Side-chain replacements in a minibinder for a bacterial DUF1330 domain-containing protein

The starting design is a helical minibinder of 90 residues, modelled against a bacterial DUF1330 domain-containing protein. Its third helix lies along a target helix and the neighboring strand, while its first helix meets the same target helix at a charged patch. All structures and binding effects described here are computed, not measured.

Target sequence: MLFLYIENVNNLNMKKGYWNGQVFEIKNEEKWNNYLSKYTEIAKKHLENNTGNFVPIFAGQPMGKIQGANLMFAALVEFNSLQEALDCFKGEEYQSAFAELGENPEEAVIRNLSIFEGG

Starting design: MTKEEKLKAEAEEYREEAFEFVEILRENGEYMSEREKRQVDAAEKRINGVPSRYSNLVLQIFLYVMLAAFLKNLLRKVLARKEEEEEEKQ

A model of the two together, with the target as the first chain:
């Protein structure tokens, strides 16, 4: 009884989790392509399984620049909760993709990847 | 098939999937807001621009998969709205 009640309340008011990625420079195309291939496999699994996680809100290049560094492209990816976003980041599949960037990821790509909780 | 030929086939597969979602969404336009219609139009423009904008096949596949996922999620919302509205008409 209490479990069902708690689940219903959580479904009515769940805050989403987000990955925000911004790519400024690709320094090692082979390492980046290996990373991106594995990243894309994760996205394909969520697309095919209709999980409600790993849902792109946008992906692509900016339509214009108002101020700041030149951005090659960005993506905002939504998860059902902050915990789902964190679990995906800590998960074996994503960590395997991340490892493709090498011991010093900044030698492969200059980017931001941050995790947020929405409101 | 060569590695490049496999990548091209995969890119085409996801490109076609993304366009299929665009078609289905437009067939259900009466259940879409004007903002949602603009989102579909923008996504279609992005799909059409991928080959000329990006020569890297791995990046093309990534973009097509992300666009398809965006469109599929939008379609789920539109079809759920359609079903609810049709039940209310009965």
């Amino acid at each position: 009884m209490l479990f069902l009640y708690i689940e219903n309340v959580n479904n009515l008011n769940m805050k989403k989790g987000y990955w925000n990625g911004q790519v400024f420079e690709i320094k090692n195309e082979e390492k980046w392509n290996n990373y991106l291939s594995k990243y894309t496999e994760i996205a394909k699994k969520h697309l095919e399984n209709n999980t409600g996680n790993f849902v792109p809100i946008f992906a692509g290049q900016p339509m214009g620049k108002i101020q700041g560094a030149n951005l090659m492209f960005a993506a905002l990816v939504e998860f059902n909760s902050l915990q789902e976003a964190l679990d995906c980041f800590k998960g074996e599949e994503y960590q395997s993709a991340f490892a493709e960037l090498g011991e010093n990821p900044e030698e492969a790509v200059i980017r931001n990847l941050s995790i947020f909780e929405g409101g | 098939m060569t590695k490049e030929e496999k990548l091209k086939a995969e890119a085409e597969e996801y490109r076609e999937e993304a366009f299929e979602f665009v078609e289905i969404l437009r067939e259900n336009g009466e259940y879409m807001s004007e903002r949602e219609k603009r989102q579909v139009d923008a996504a279609e423009k992005r799909i059409n621009g991928v080959p000329s904008r990006y020569s890297n096949l791995v990046l093309q596949i990534f973009l097509y998969v992300m666009l398809a996922a965006f469109l599929k999620n939008l379609l789920r919302k539109v079809l759920a709205r359609k079903e609810e509205e049709e039940e209310e008409k009965q």

The binder's Val58, Leu59, Phe62, Val65, Met66 and Ala69 form a nonpolar face against a target surface that includes Leu36, Tyr39, Ala43, Leu47 and Pro56. Every replacement is made in the binder, and each variant is built from and compared with the running best, initially the starting design.

The first variant is K72R. Lys72 rests against the target's Leu47 and hydrogen-bonds to its backbone. Per the model, binding moves neither up nor down. Arginine keeps both interactions and also reaches the target's Asn50, so either long, basic side chain seems to serve. The running best is unchanged.

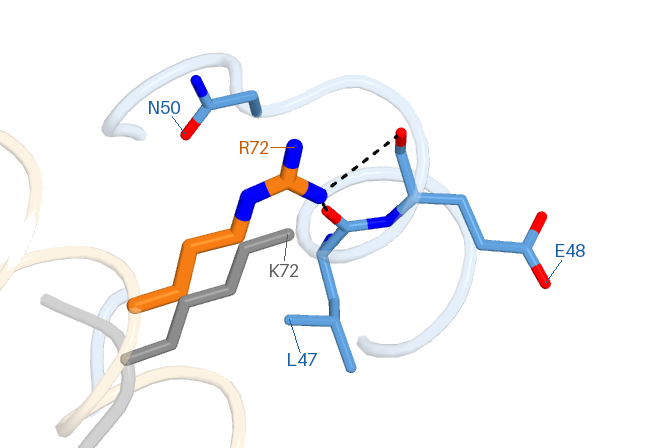
K72R beside the target's Leu47, Glu48 and Asn50, with the old side chain gray, the new one orange and target residues blue. In every panel, a dashed line is a polar contact in that particular model; the text follows the consensus of the predictions, so the two can differ.

In E10D/A69S, the original Glu10 forms a salt bridge with the target's Lys44 near its like-charged Glu41, and Ala69 touches its Leu47 and Pro56. The predicted outcome is no real change in binding, and the pair is dropped. Aspartate preserves the charge pattern, while serine retains only Pro56. The binder's Tyr14 gains contacts with the target's Leu47 and Glu48, perhaps offsetting small losses.

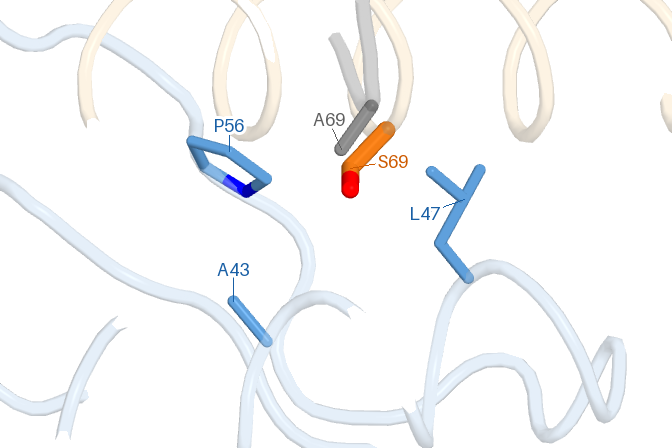
A69S with the target's Ala43, Leu47 and Pro56.

E10D/R76Y shortens Glu10 again and replaces Arg76, which lies against the target's Asn50 and hydrogen-bonds to it. On this prediction, binding would be no different. Tyr76 keeps the contact without the hydrogen bond, and Asp10 this time has no lasting partner. Neither lost polar interaction appears essential, although contacts gained elsewhere may compensate. Neither replacement is kept.

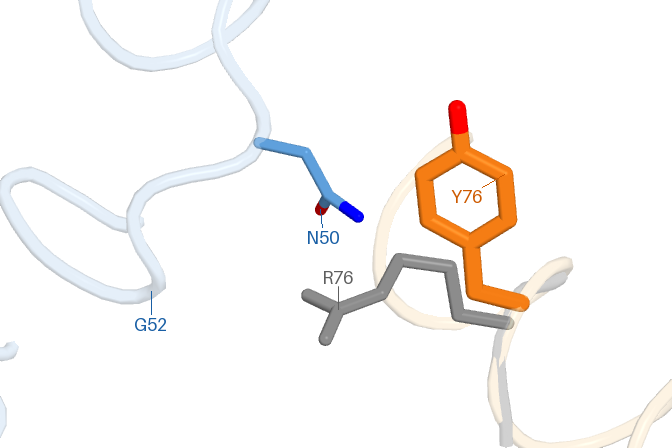
R76Y with the target's Asn50 and Gly52.

F62N replaces a ring that sits against the target's Leu36 and Tyr39. Modelled binding moves sharply downward, and Phe62 stays. Asparagine still touches Leu36 and hydrogen-bonds to the target's Thr40, but loses Tyr39. A small amide is probably a poor substitute for a large nonpolar surface here, even with the added hydrogen bond.

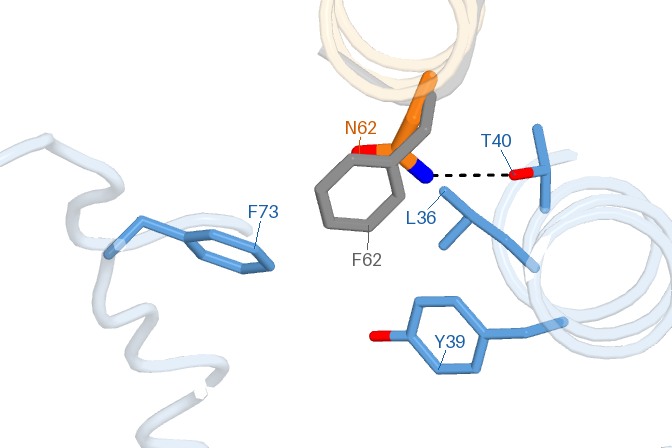
F62N with the target's Leu36, Tyr39, Thr40 and Phe73.

V58S/A68V alters Val58, which contacts the target's Asn33 and Leu36, and Ala68, which only grazes its Leu47. The computed outcome is a loss of binding, so the pair is discarded. Ser58 no longer reaches Leu36, and Val68 remains marginal. Reduced nonpolar cover of Leu36 is a plausible cause, but the two replacements are not tested separately.

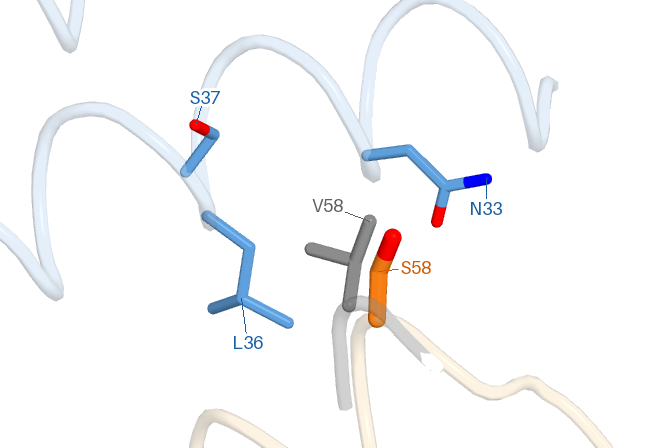
V58S with the target's Asn33, Leu36 and Ser37.

V65E changes a valine nestled among the target's Thr40, Ala43 and Lys44. On this prediction, binding would be far weaker, and valine is retained. The variant cannot be placed on the target with confidence, so its contacts are unknown. A longer, charged side chain probably cannot be accommodated in this close-fitting spot, despite the nearby lysine.

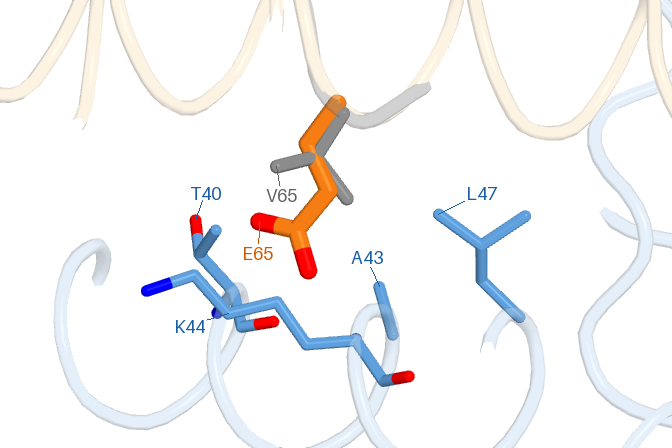
V65E, laid onto the earlier design's pose, with the target's Thr40, Ala43, Lys44 and Leu47.

E17R/R76F replaces Glu17, which lies near the target's like-charged Glu48, and Arg76, the partner of its Asn50. Per the model, binding moves upward, and this variant becomes the running best. Arg17 forms a salt bridge with Glu48, Phe76 lies against Asn50, and the binder's Tyr14 gains contact with the target's Leu47. Turning repulsion into attraction could help, but this comparison cannot assign the gain to either replacement.

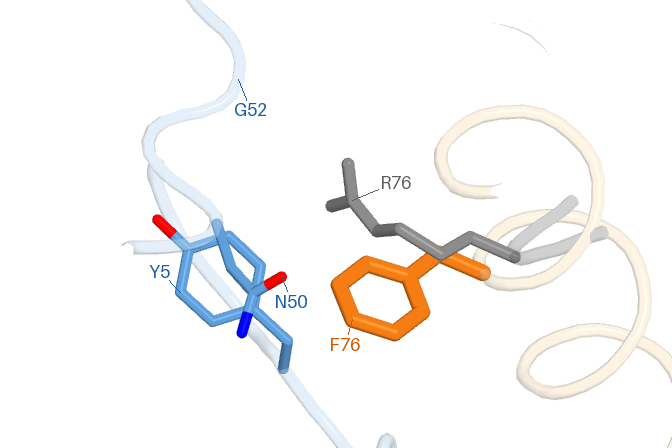
R76F with the target's Tyr5, Asn50 and Gly52.

R17M replaces the arginine now paired with the target's Glu48. The predicted outcome is no real change in binding. Methionine forms no salt bridge and only brushes the target's Leu47, which suggests that the ion pair contributes little by itself. Arg17 remains in the running best.

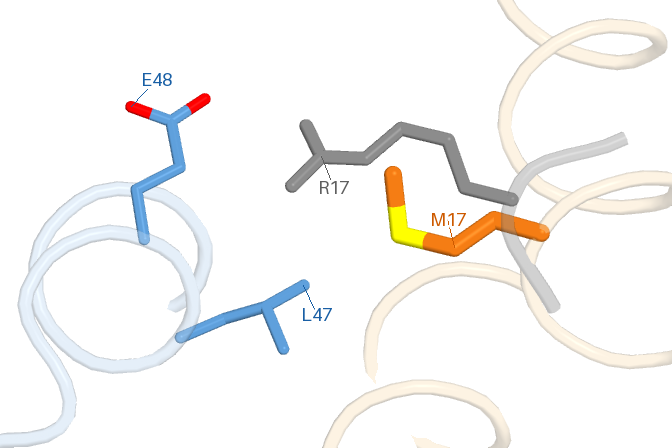
R17M with the target's Leu47 and Glu48.

Y14I/E87P changes Tyr14, which lies across the target's Lys44 and Leu47, and Glu87, which has no regular target partner. On this prediction, binding would be weaker, and both are set aside. Ile14 just skims Lys44, and Pro87 does not engage the target. The missing ring may be responsible, though proline could also disturb the end of the third helix.

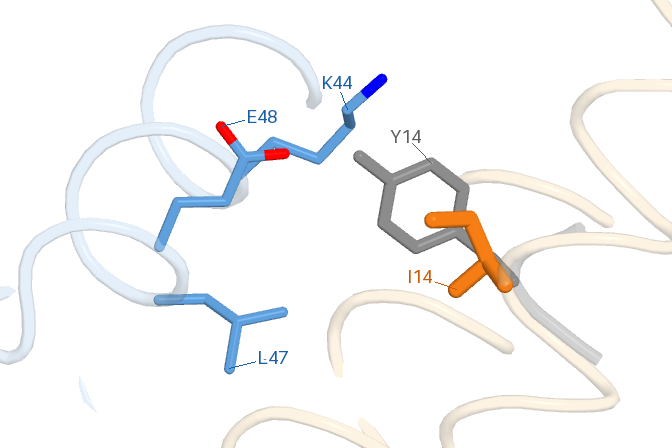
Y14I with the target's Lys44, Leu47 and Glu48.

Y14L replaces the same tyrosine alone, again starting from its contacts with the target's Lys44 and Leu47. Modelled binding moves steeply downward, so Tyr14 stays. Leucine makes no persistent contact. Both aliphatic replacements seem to lack the reach and flat surface of the ring, although the contacts do not fully explain why leucine fares worse.

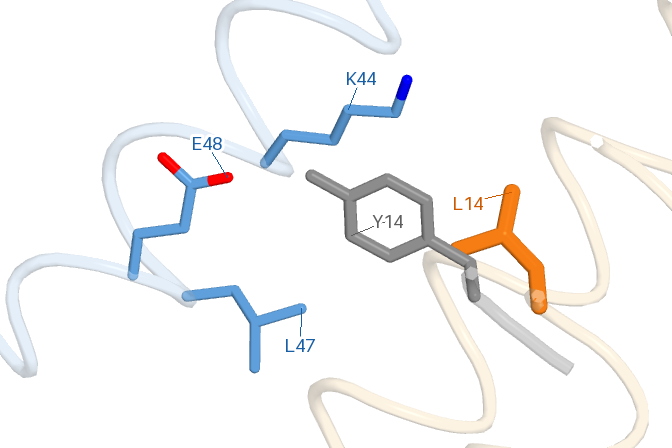
Y14L with the target's Lys44, Leu47 and Glu48.

R17E/L79I restores the starting glutamate in place of the arginine bridging to the target's Glu48, and changes Leu79, which does not engage the target. The computed outcome is essentially unchanged binding, and the pair is not adopted. Glu17 grazes the target's Leu47, while Ile79 gains no partner. As with methionine, charge at position 17 appears to matter little, though new contacts from the binder's Arg46 and Tyr54 could mask a cost.

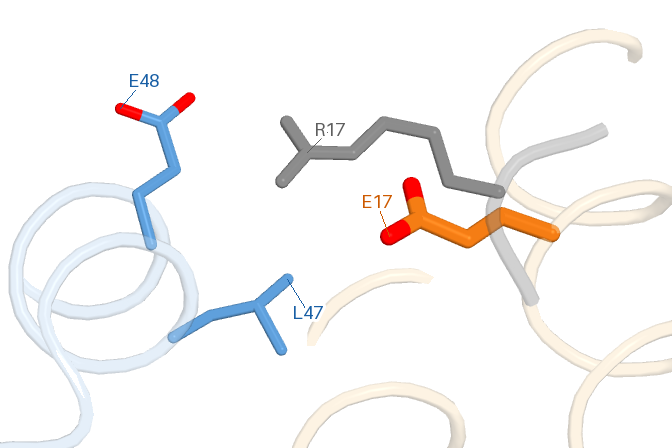
R17E with the target's Leu47 and Glu48.

F76Y adds a hydroxyl to the ring lying against the target's Asn50. On this prediction, binding would be much the same. Tyrosine keeps the contact and hydrogen-bonds to Asn50, a bond that may be worth little where water competes for both groups. Phe76 is retained.

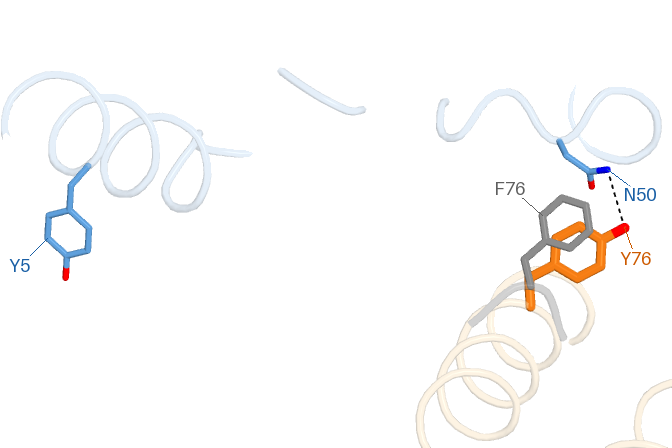
F76Y with the target's Tyr5 and Asn50.

F70Y alters Phe70, which in the running best only lightly touches the target's Pro56 and Ile57. Per the model, binding holds level, and the replacement is not kept. Tyrosine sits more closely against both residues, so additional contact alone seems insufficient at this strand.

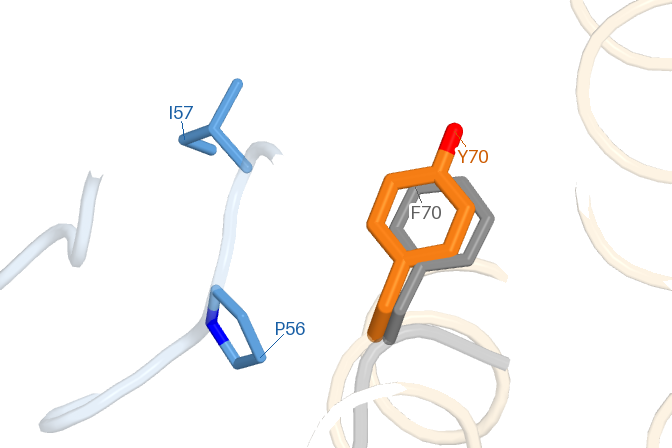
F70Y with the target's Pro56 and Ile57.

R53N/E83A replaces Arg53, now hydrogen-bonded to the target's Gln61, and Glu83, which has no consistent target contact. The predicted outcome is no appreciable change in binding. Neither new residue engages the target, and the binder's Tyr54 and Asn56 each lose a hydrogen bond as well. These peripheral bonds therefore look dispensable. The running best stands.

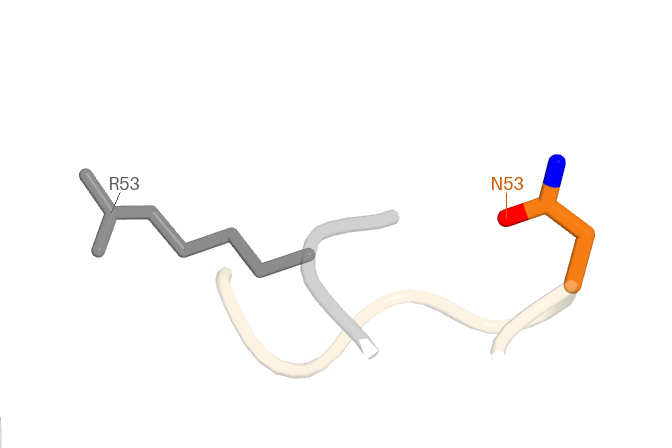
R53N, with the old binder laid onto the new pose and no target residue close enough to draw.

F70Q returns to the phenylalanine that skims the target's Pro56 and Ile57. On this prediction, binding would be stronger, and the variant becomes the running best. Glutamine fits against both residues and hydrogen-bonds to the backbone of Ile57, while the binder's Arg46 gains contacts with the target's Gly60 and Gln61. Since tyrosine made similar side-chain contacts without a predicted benefit, the backbone bond is the likely difference: a flexible amide can satisfy an exposed polar group on a strand.

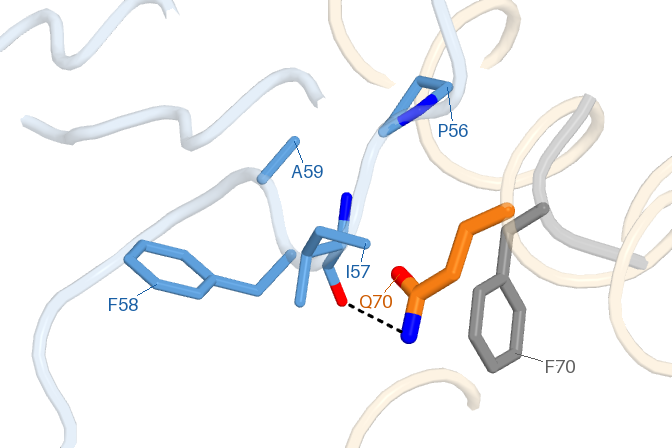
F70Q with the target's Pro56, Ile57, Phe58 and Ala59.

F76R puts the starting arginine back in place of the ring at the target's Asn50. Modelled binding moves neither up nor down, and Phe76 stays. Arginine also lies against Asn50, suggesting that several large side chains suit this position. With neither position 17 nor 76 showing a clear effect alone, the predicted gain from E17R/R76F remains unassigned.

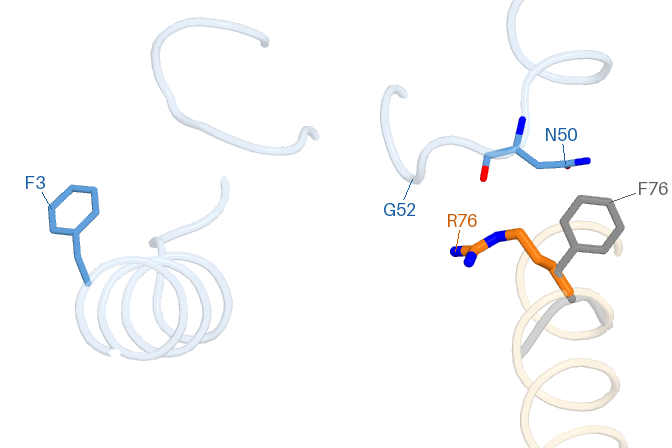
F76R with the target's Phe3, Asn50 and Gly52.

The best design overall carries E17R/F70Q/R76F. It is predicted to bind far better than the starting design, with a confidently modelled interface.

Final design: MTKEEKLKAEAEEYRERAFEFVEILRENGEYMSEREKRQVDAAEKRINGVPSRYSNLVLQIFLYVMLAAQLKNLLFKVLARKEEEEEEKQ

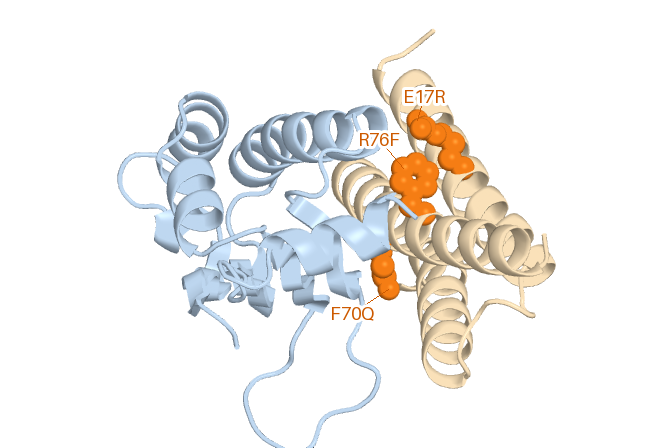
The final complex, with the target pale blue, the binder pale orange and side chains that differ from the start as orange spheres.

The predictions favor a binder that covers the target's helix with well-fitted nonpolar and aromatic groups: phenylalanine at 62 against the target's Leu36 and Tyr39, a compact valine at 65 beside its Ala43, and tyrosine at 14 across its Lys44 and Leu47. Valine at 58 is favored less certainly. At binder position 70, they favor glutamine, which can bond to the backbone of the target's Ile57. Binder positions 10, 17, 53, 69, 72 and 76 tolerate the alternatives tried, and added salt bridges or hydrogen bonds at the rim offer little on their own. The changes to avoid, on these predictions, are a small polar residue at 62, an acidic one at 65 and an aliphatic one at 14.